A binder for this site on ecotin, from the Brucella/Ochrobactrum group, faced a problem of mixed chemistry. The surface combined an exposed strand, whose backbone could form hydrogen bonds, with nonpolar leucine, methionine and tryptophan side chains and charged loops nearby. Covering such a surface means shielding the nonpolar groups from water without leaving polar ones buried and unpaired.

Target sequence: MNMKVRHFLQMALVAASFGIPYGASAQDKTESEKNLAAFPAAPAGSYRYVIHLPPLEKEQDAKVEIIAGRNTTVDCNISWFGGSLTPSTIEGWGFDYFTLTASDRMSGTLMACPPDSKRTAFVPVRGENFMLRYNSRLPIVIYAKDGLEIRYRIWRPSDETHNAQRG

Starting minibinder, 73 residues: GIILSAPQMDEDGNIYVTLEDGEIIYVFSGEDNSKTKRSRLPDRETGELVEEELTPEFDEDDNLILLIAIPVD

Predicted complex (target, then binder):
Amino acid sequence: MNMKVRHFLQMALVAASFGIPYGASAQDKTESEKNLAAFPAAPAGSYRYVIHLPPLEKEQDAKVEIIAGRNTTVDCNISWFGGSLTPSTIEGWGFDYFTLTASDRMSGTLMACPPDSKRTAFVPVRGENFMLRYNSRLPIVIYAKDGLEIRYRIWRPSDETHNAQRG
Amino acid sequence: GIILSAPQMDEDGNIYVTLEDGEIIYVFSGEDNSKTKRSRLPDRETGELVEEELTPEFDEDDNLILLIAIPVD
Repeated sequence: MNMKVRHFLQMALVAASFGIPYGASAQDKTESEKNLAAFPAAPAGSYRYVIHLPPLEKEQDAKVEIIAGRNTTVDCNISWFGGSLTPSTIEGWGFDYFTLTASDRMSGTLMACPPDSKRTAFVPVRGENFMLRYNSRLPIVIYAKDGLEIRYRIWRPSDETHNAQRG
Repeated sequence: GIILSAPQMDEDGNIYVTLEDGEIIYVFSGEDNSKTKRSRLPDRETGELVEEELTPEFDEDDNLILLIAIPVD
């Protein structure tokens, strides 16, 4: 059952009268993609970010880390923006969506820095609820104001556990 | 914007910072330098005085290392 999709490209002429594009996978939406229809559009001044997760064998053991931040000029100090990823439930659906809040002002250390230490860096938002459970059947939908960048990372446990020693 | 110098502690335990123009701002007395405290400091980007939550950190010999500053919304 290898790349059978690639063999179908040779039959594009057969389907020319039907107008089927190579993107036929759009007709085979995942459950996550179908469920996106329940989520509202972003309010003015914000954007809607969407993450569709691939199915995993043991999804209950996985987590999704949401990594939010801004590209900002920093120096040698450690810096972050305070904020949170606040869950809400879509009325009538039972699906959660998230609103990202981030302070406009940086937190960090107050150290003297060399005059040439300034650089542009991704400065993270830190706060509550950035570690989400893994569920490939639903999209992760995040609303955030302009200027915020949303990334994510999948967390999986190691395969083995180990005994602690008494000390 | 305003660049704060490294925080310093005087002989009485008062902690201060120095701004680019040489102005000195005291943020802790010797009596409260082991606490987290709100104080007003210039914002790093705008220079406007804003309320921040400050926490001093000390090394094993009780020398001041730095302040952690978190703006109060």

All structures and binding effects described here were computed, not measured. In the starting model, binder L67 and A69 paired backbone to backbone with ecotin L110 and G108, respectively. Below, target residues are always identified as ecotin's, and all others belong to the binder. The starting design served as the first lead.

## S5->T

Between the current lead and the S5->T variant, neither was predicted to be the better binder. S5 lay in a loop and only grazed ecotin A112, and threonine made no lasting contact. Although P7 gained packing on ecotin L110 and I68 on ecotin W80, the mutation was not kept.

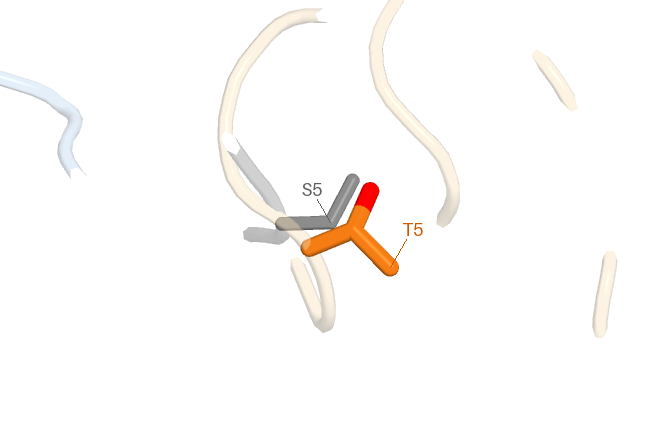
S5->T, with the old side chain gray and the new one orange; ecotin residues, blue in other close-ups, are too distant to be drawn. Throughout, dashed lines are the polar contacts of just the one model drawn; the discussion ignores those that don't recur across predictions.

## L41->Y/A69->Q

Taking on L41->Y/A69->Q was expected to impair engagement with ecotin. Both strand residues had been near ecotin L110, with A69 packed against it and L41 at its fringe. The variant could not be placed reliably, so crowding by the larger side chains was only a possible explanation. The lead stood.

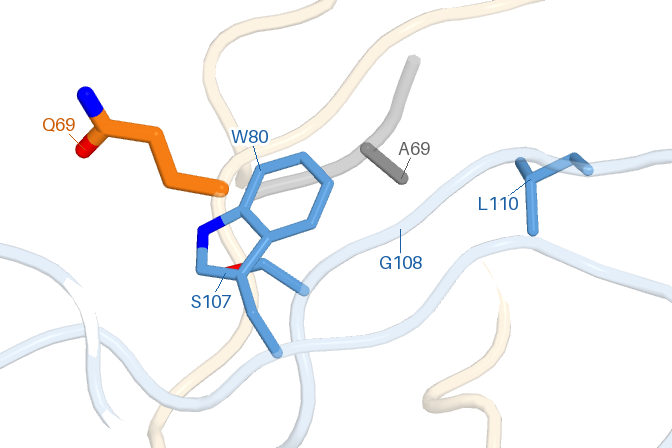
A69->Q, with the variant superimposed on the earlier design's pose, beside ecotin W80, S107, G108 and L110.

## A69->S/D73->A

For A69->S/D73->A, the predicted verdict was unfavorable. Serine put a hydroxyl where alanine had met nonpolar ecotin L110, while the terminal mutation removed a carboxylate that had bonded to ecotin S103 and R105. Either could have mattered, but no dependable pose emerged, and both were dropped.

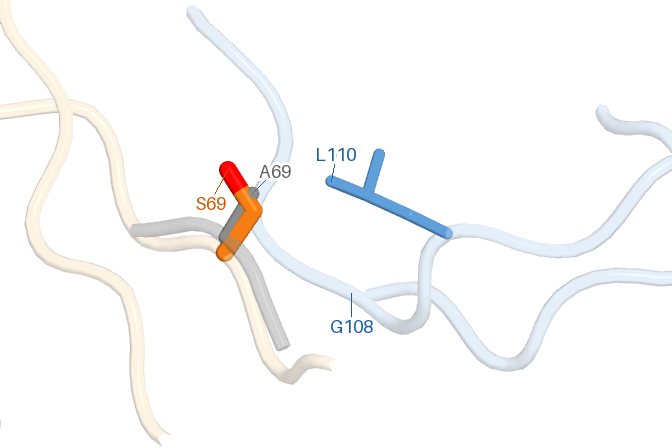
A69->S beside ecotin G108 and L110.

## E45->Q

With E45->Q, computed binding came out stronger than for the current lead. The loop glutamate had only brushed ecotin T72 and M106, whereas glutamine packed against that methionine and hydrogen-bonded to its backbone. An amide can donate a hydrogen bond and costs less to bury than a carboxylate, which may explain the gain. R44 also acquired a bond to the backbone of ecotin G108, while V72 lost one to ecotin R105. This variant became the lead.

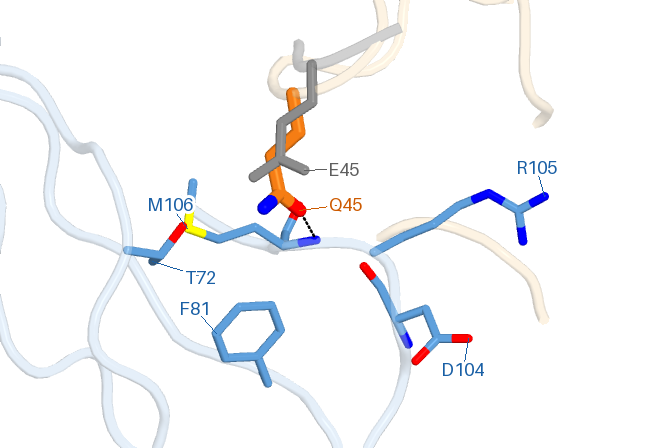
E45->Q among ecotin T72, F81, D104, R105 and M106.

## R44->D

When R44->D was introduced, the prediction was severe impairment. The loop arginine had rested against ecotin M106 and G108 and hydrogen-bonded to the backbone of ecotin G108 and T109. Short, negative aspartate presumably could supply neither the reach nor the donors, although no trustworthy pose was available to show this. R44 stayed.

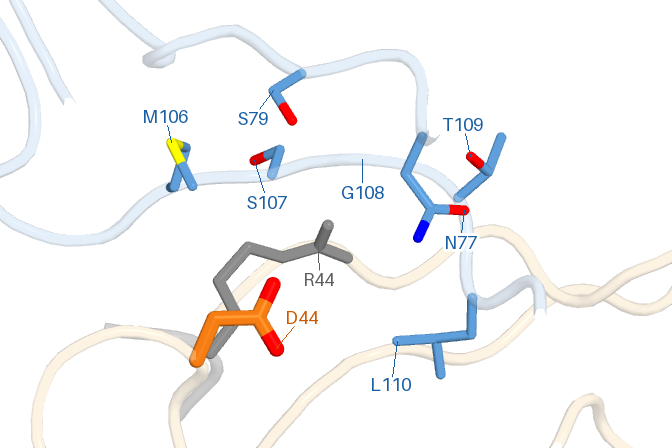
R44->D with ecotin N77, S79, M106, S107, G108, T109 and L110.

## L67->F/D73->Y

Of the current lead and the L67->F/D73->Y variant, the lead was the better predicted binder and was retained. L67 had lain against ecotin L110, and D73 had hydrogen-bonded to ecotin S103. The aromatic rings may have fitted poorly, but their placement was uncertain and neither could be blamed alone.

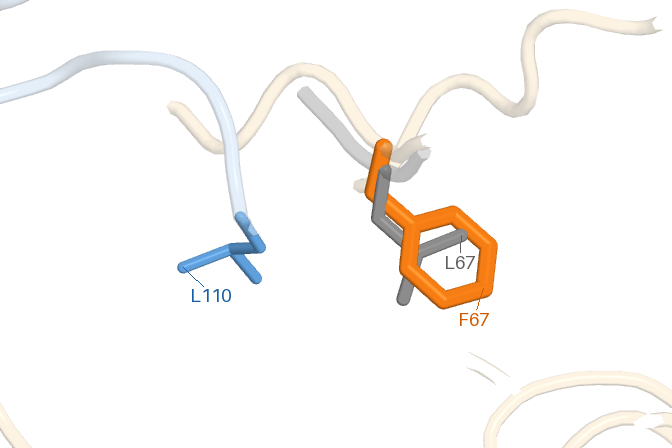
L67->F beside ecotin L110.

## Q45->R/L66->E

A binder carrying Q45->R/L66->E was expected to engage ecotin less well. Arginine still touched ecotin M106, but its hydrogen bond moved to the backbone of ecotin D104, and R44 lost its bond to ecotin G108. On the pairing strand, glutamate kept leucine's contact with ecotin T109 while bringing a charge to it. Either change could have been costly, and neither was kept.

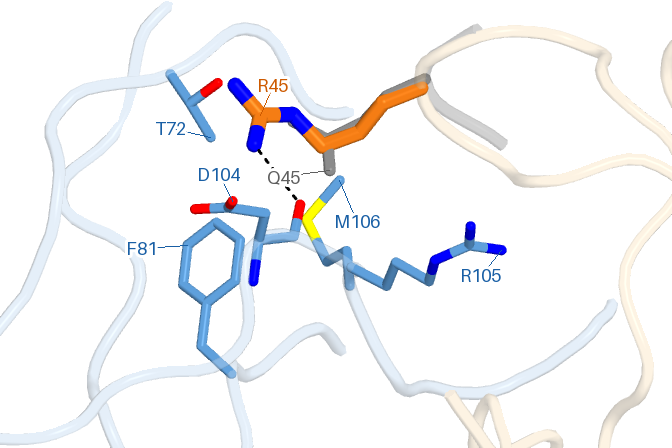
Q45->R among ecotin T72, F81, D104, R105 and M106.

## K35->R

The computed verdict on K35->R was neutral. Neither side chain made a persistent contact from this loop, so one positive charge simply replaced another off the interface. V72 regained its backbone hydrogen bond to ecotin R105 without evident benefit, and the lead was unchanged.

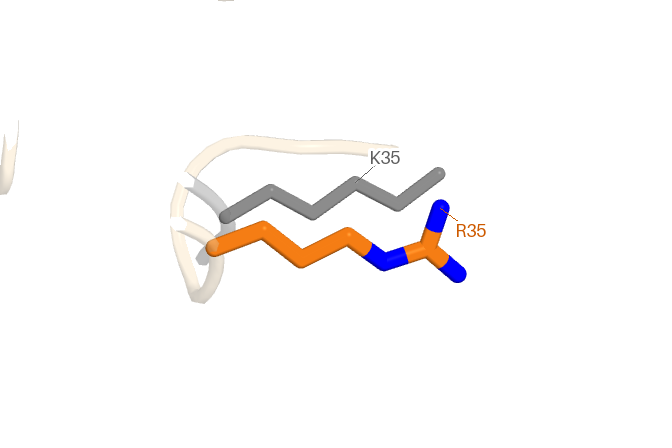
K35->R, with no ecotin residue near enough to be drawn.

## E52->W

With E52->W, modelled binding came out stronger than for the current lead. The strand glutamate had made no stable contact, but tryptophan packed against ecotin R105, and a broad aromatic ring generally suits arginine's flat, charged end. D43 also formed a salt bridge with ecotin R105. Meanwhile R44 left ecotin M106 and G108 to form a salt bridge with ecotin D75 and lie against ecotin L110, so the benefit may have been partly indirect. W52 joined Q45 in the lead.

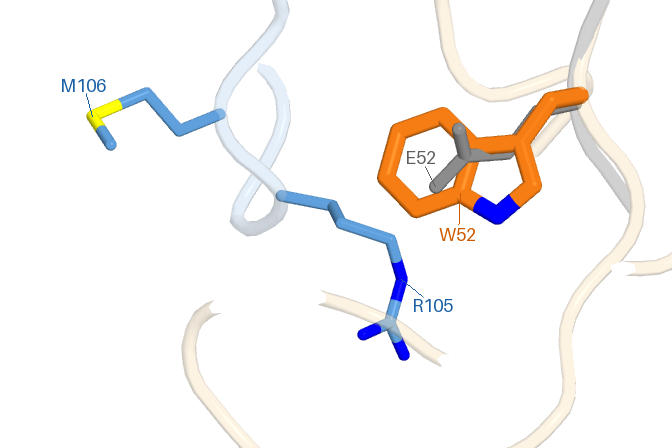
E52->W beside ecotin R105 and M106.

## L67->F/I68->E

Introducing L67->F/I68->E brought a predicted impairment. Phenylalanine preserved the backbone bond and packing with ecotin L110, and glutamate, like isoleucine, touched ecotin W80. I3 gained contact with ecotin L110 as A6 lost ecotin A112. A charge against tryptophan or added bulk on the pairing strand could have been responsible, and the pair was discarded.

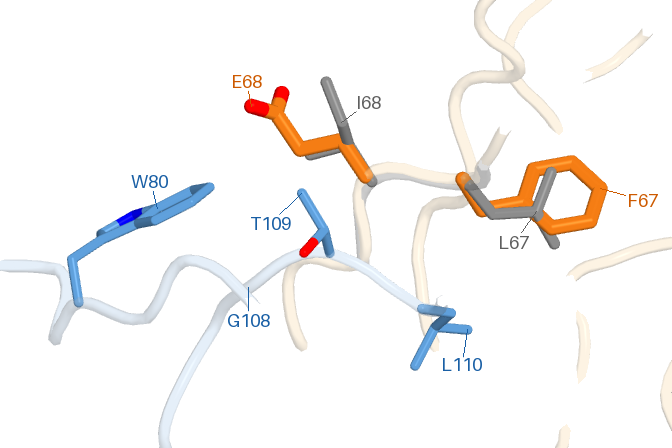
L67->F/I68->E with ecotin W80, G108, T109 and L110.

## I68->R

Between the current lead and the I68->R variant, the lead remained by far the better predicted binder. Both side chains packed against ecotin W80, so the contacts alone did not explain the loss. Isoleucine is nonpolar and favors strand geometry, and arginine may have sacrificed both advantages.

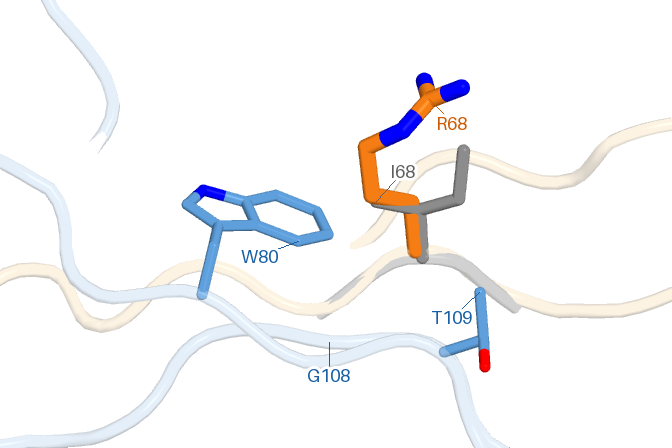
I68->R beside ecotin W80, G108 and T109.

## A69->L/D73->E

Taking on A69->L/D73->E was expected to enhance engagement. Leucine kept the backbone bond to ecotin G108 and offered ecotin L110 a larger nonpolar partner than alanine. Glutamate, one methylene longer than aspartate, hydrogen-bonded to ecotin S103, which D73 by then scarcely reached. Both were plausible contributors, but neither was tested alone. They were carried forward together in the new lead.

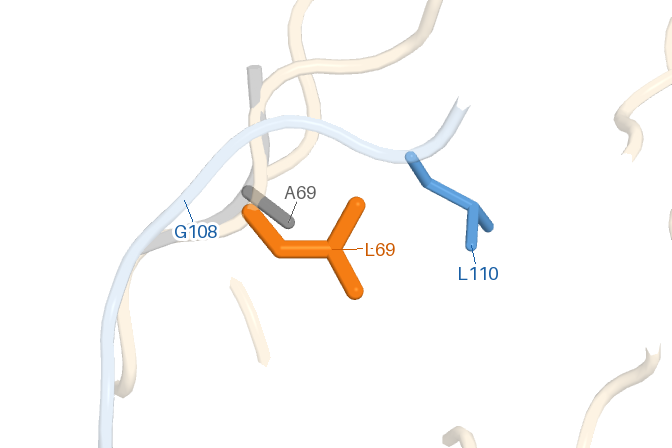
A69->L beside ecotin G108 and L110.

## R44->Y

For R44->Y, the predicted verdict was strongly unfavorable. Arginine had combined a salt bridge to ecotin D75, a hydrogen bond to the backbone of ecotin T109 and packing on ecotin L110. Tyrosine merely leaned on ecotin M106, and L69 also lost contact with ecotin L110. Renewed packing of W52 on ecotin R105 apparently could not make up for these losses, and arginine was retained.

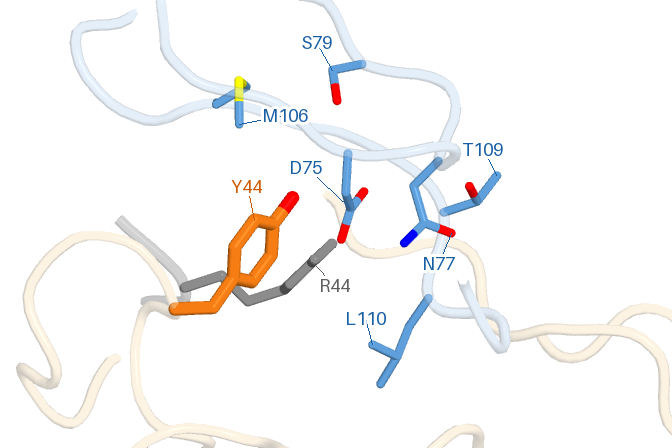
R44->Y among ecotin D75, N77, S79, M106, T109 and L110.

## R44->T/I70->K

With R44->T/I70->K, computed binding came out far weaker than for the current lead. Threonine held none of arginine's contacts, while lysine stayed against ecotin W80, adding a charge where isoleucine had been. Ecotin R105 lost a salt bridge to E48 and gained a bond to the backbone of E51. The result fitted the other replacements of R44, although lysine could have shared the blame. Both mutations were dropped.

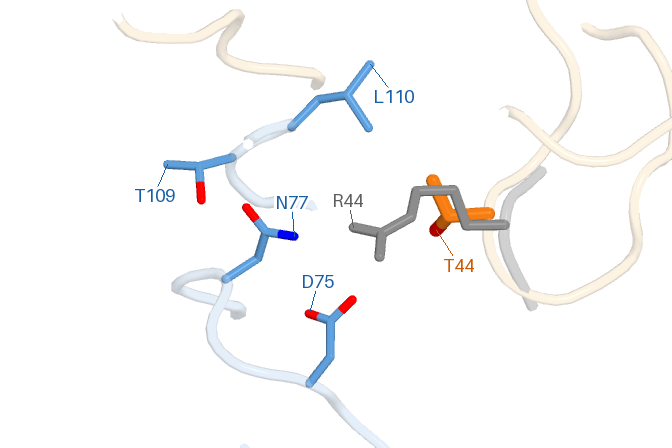
R44->T with ecotin D75, N77, T109 and L110.

## I68->R in a new background

When I68->R was introduced into the lead that now carried L69 and E73, the prediction was impairment. Isoleucine had only skimmed ecotin W80, G108 and T109, and arginine packed against the tryptophan. The backbones of E51 and V72 gained bonds to ecotin R105, but E48 lost its salt bridge there and L69 parted from ecotin L110. Arginine may thus have unsettled other contacts, and it was again rejected.

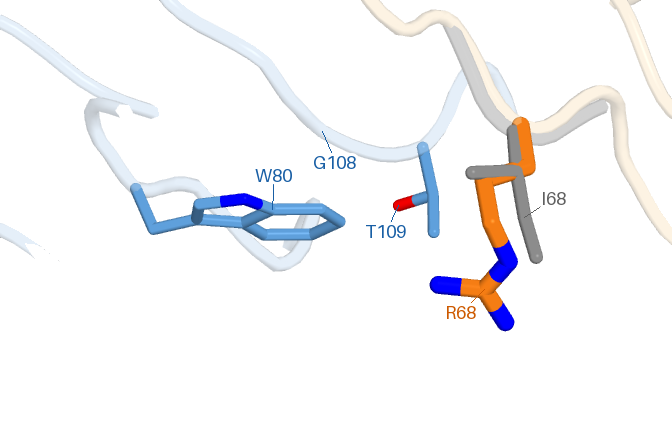
I68->R near ecotin W80, G108 and T109.

## E73->N

Of the current lead and the E73->N variant, neither was predicted to bind better. Asparagine gave up the hydrogen bond to ecotin S103 and found no steady substitute. This suggested that the bond was worth little, as is common at chain ends where water competes. E73 remained.

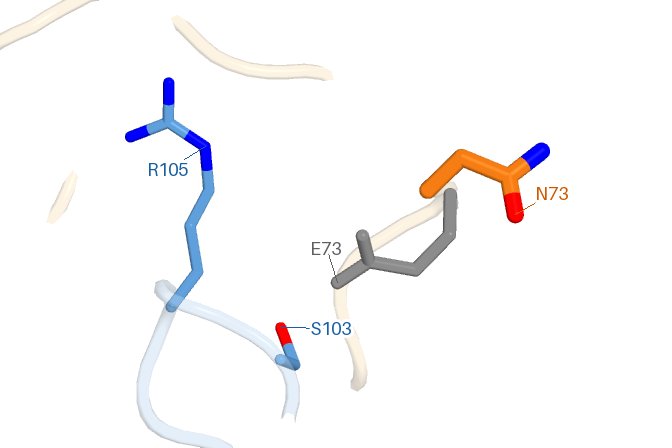
E73->N beside ecotin S103 and R105.

## L67->Y

A binder bearing L67->Y was expected to engage ecotin much more weakly. Tyrosine maintained the backbone bond to ecotin L110 but lost leucine's packing against it, and R44 lost contact with that residue too. A new bond from Q45 to ecotin T72 did not compensate. The bulky ring probably disrupted the nonpolar cluster, consistent with both variants containing F67. The lead was kept.

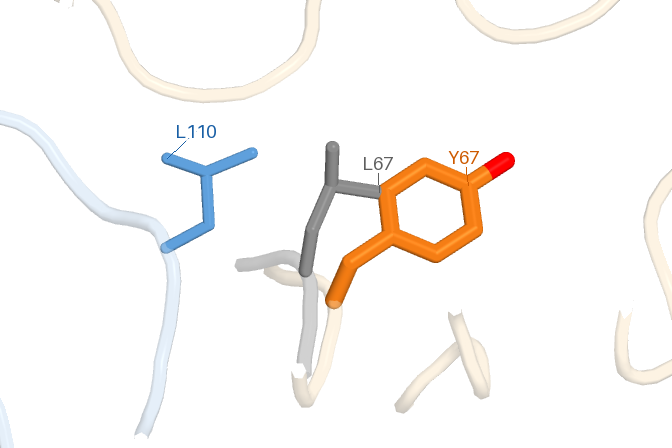
L67->Y beside ecotin L110.

## The resulting design

The best design overall carried E45->Q/E52->W/A69->L/D73->E. It was predicted to bind far better than the start, and its interface was modelled with confidence.

Final sequence: GIILSAPQMDEDGNIYVTLEDGEIIYVFSGEDNSKTKRSRLPDRQTGELVEWELTPEFDEDDNLILLILIPVE

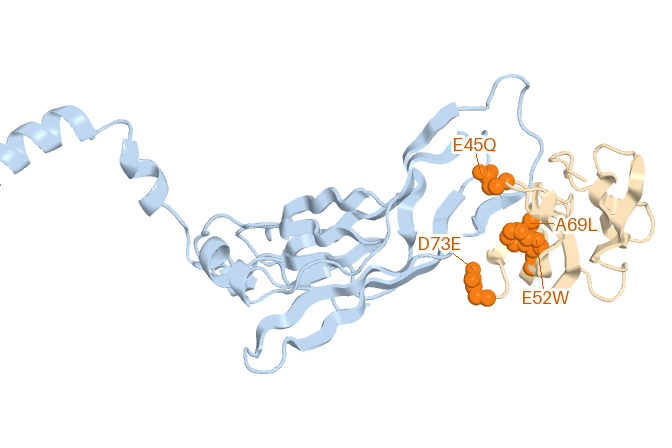
The final complex, with ecotin pale blue, the binder pale orange and the side chains that differ from the start as orange spheres.

The predictions favored a binder strand that paired with ecotin G108 and L110 and carried aliphatic side chains. L67 and L69 surrounded ecotin L110 together with I3 and P7, while L66 met ecotin T109 and M111 and I70 met ecotin W80. Beside this strand, they favored arginine at binder position 44, reaching both ecotin D75 and the target backbone, and neutral glutamine at 45, against ecotin M106. Acidic D43 and E48 complemented ecotin R105. Tryptophan was preferred to glutamate at 52, although its direct contact did not persist in the final model.

Binder positions 5, 35 and 73 tolerated modest changes. The predictions argued most clearly against replacing R44 or placing tyrosine at 67 or arginine at 68. Evidence from paired mutations, and therefore less certain, also discouraged phenylalanine at 67, polar residues at 69, glutamate at 66 or 68, and lysine at 70.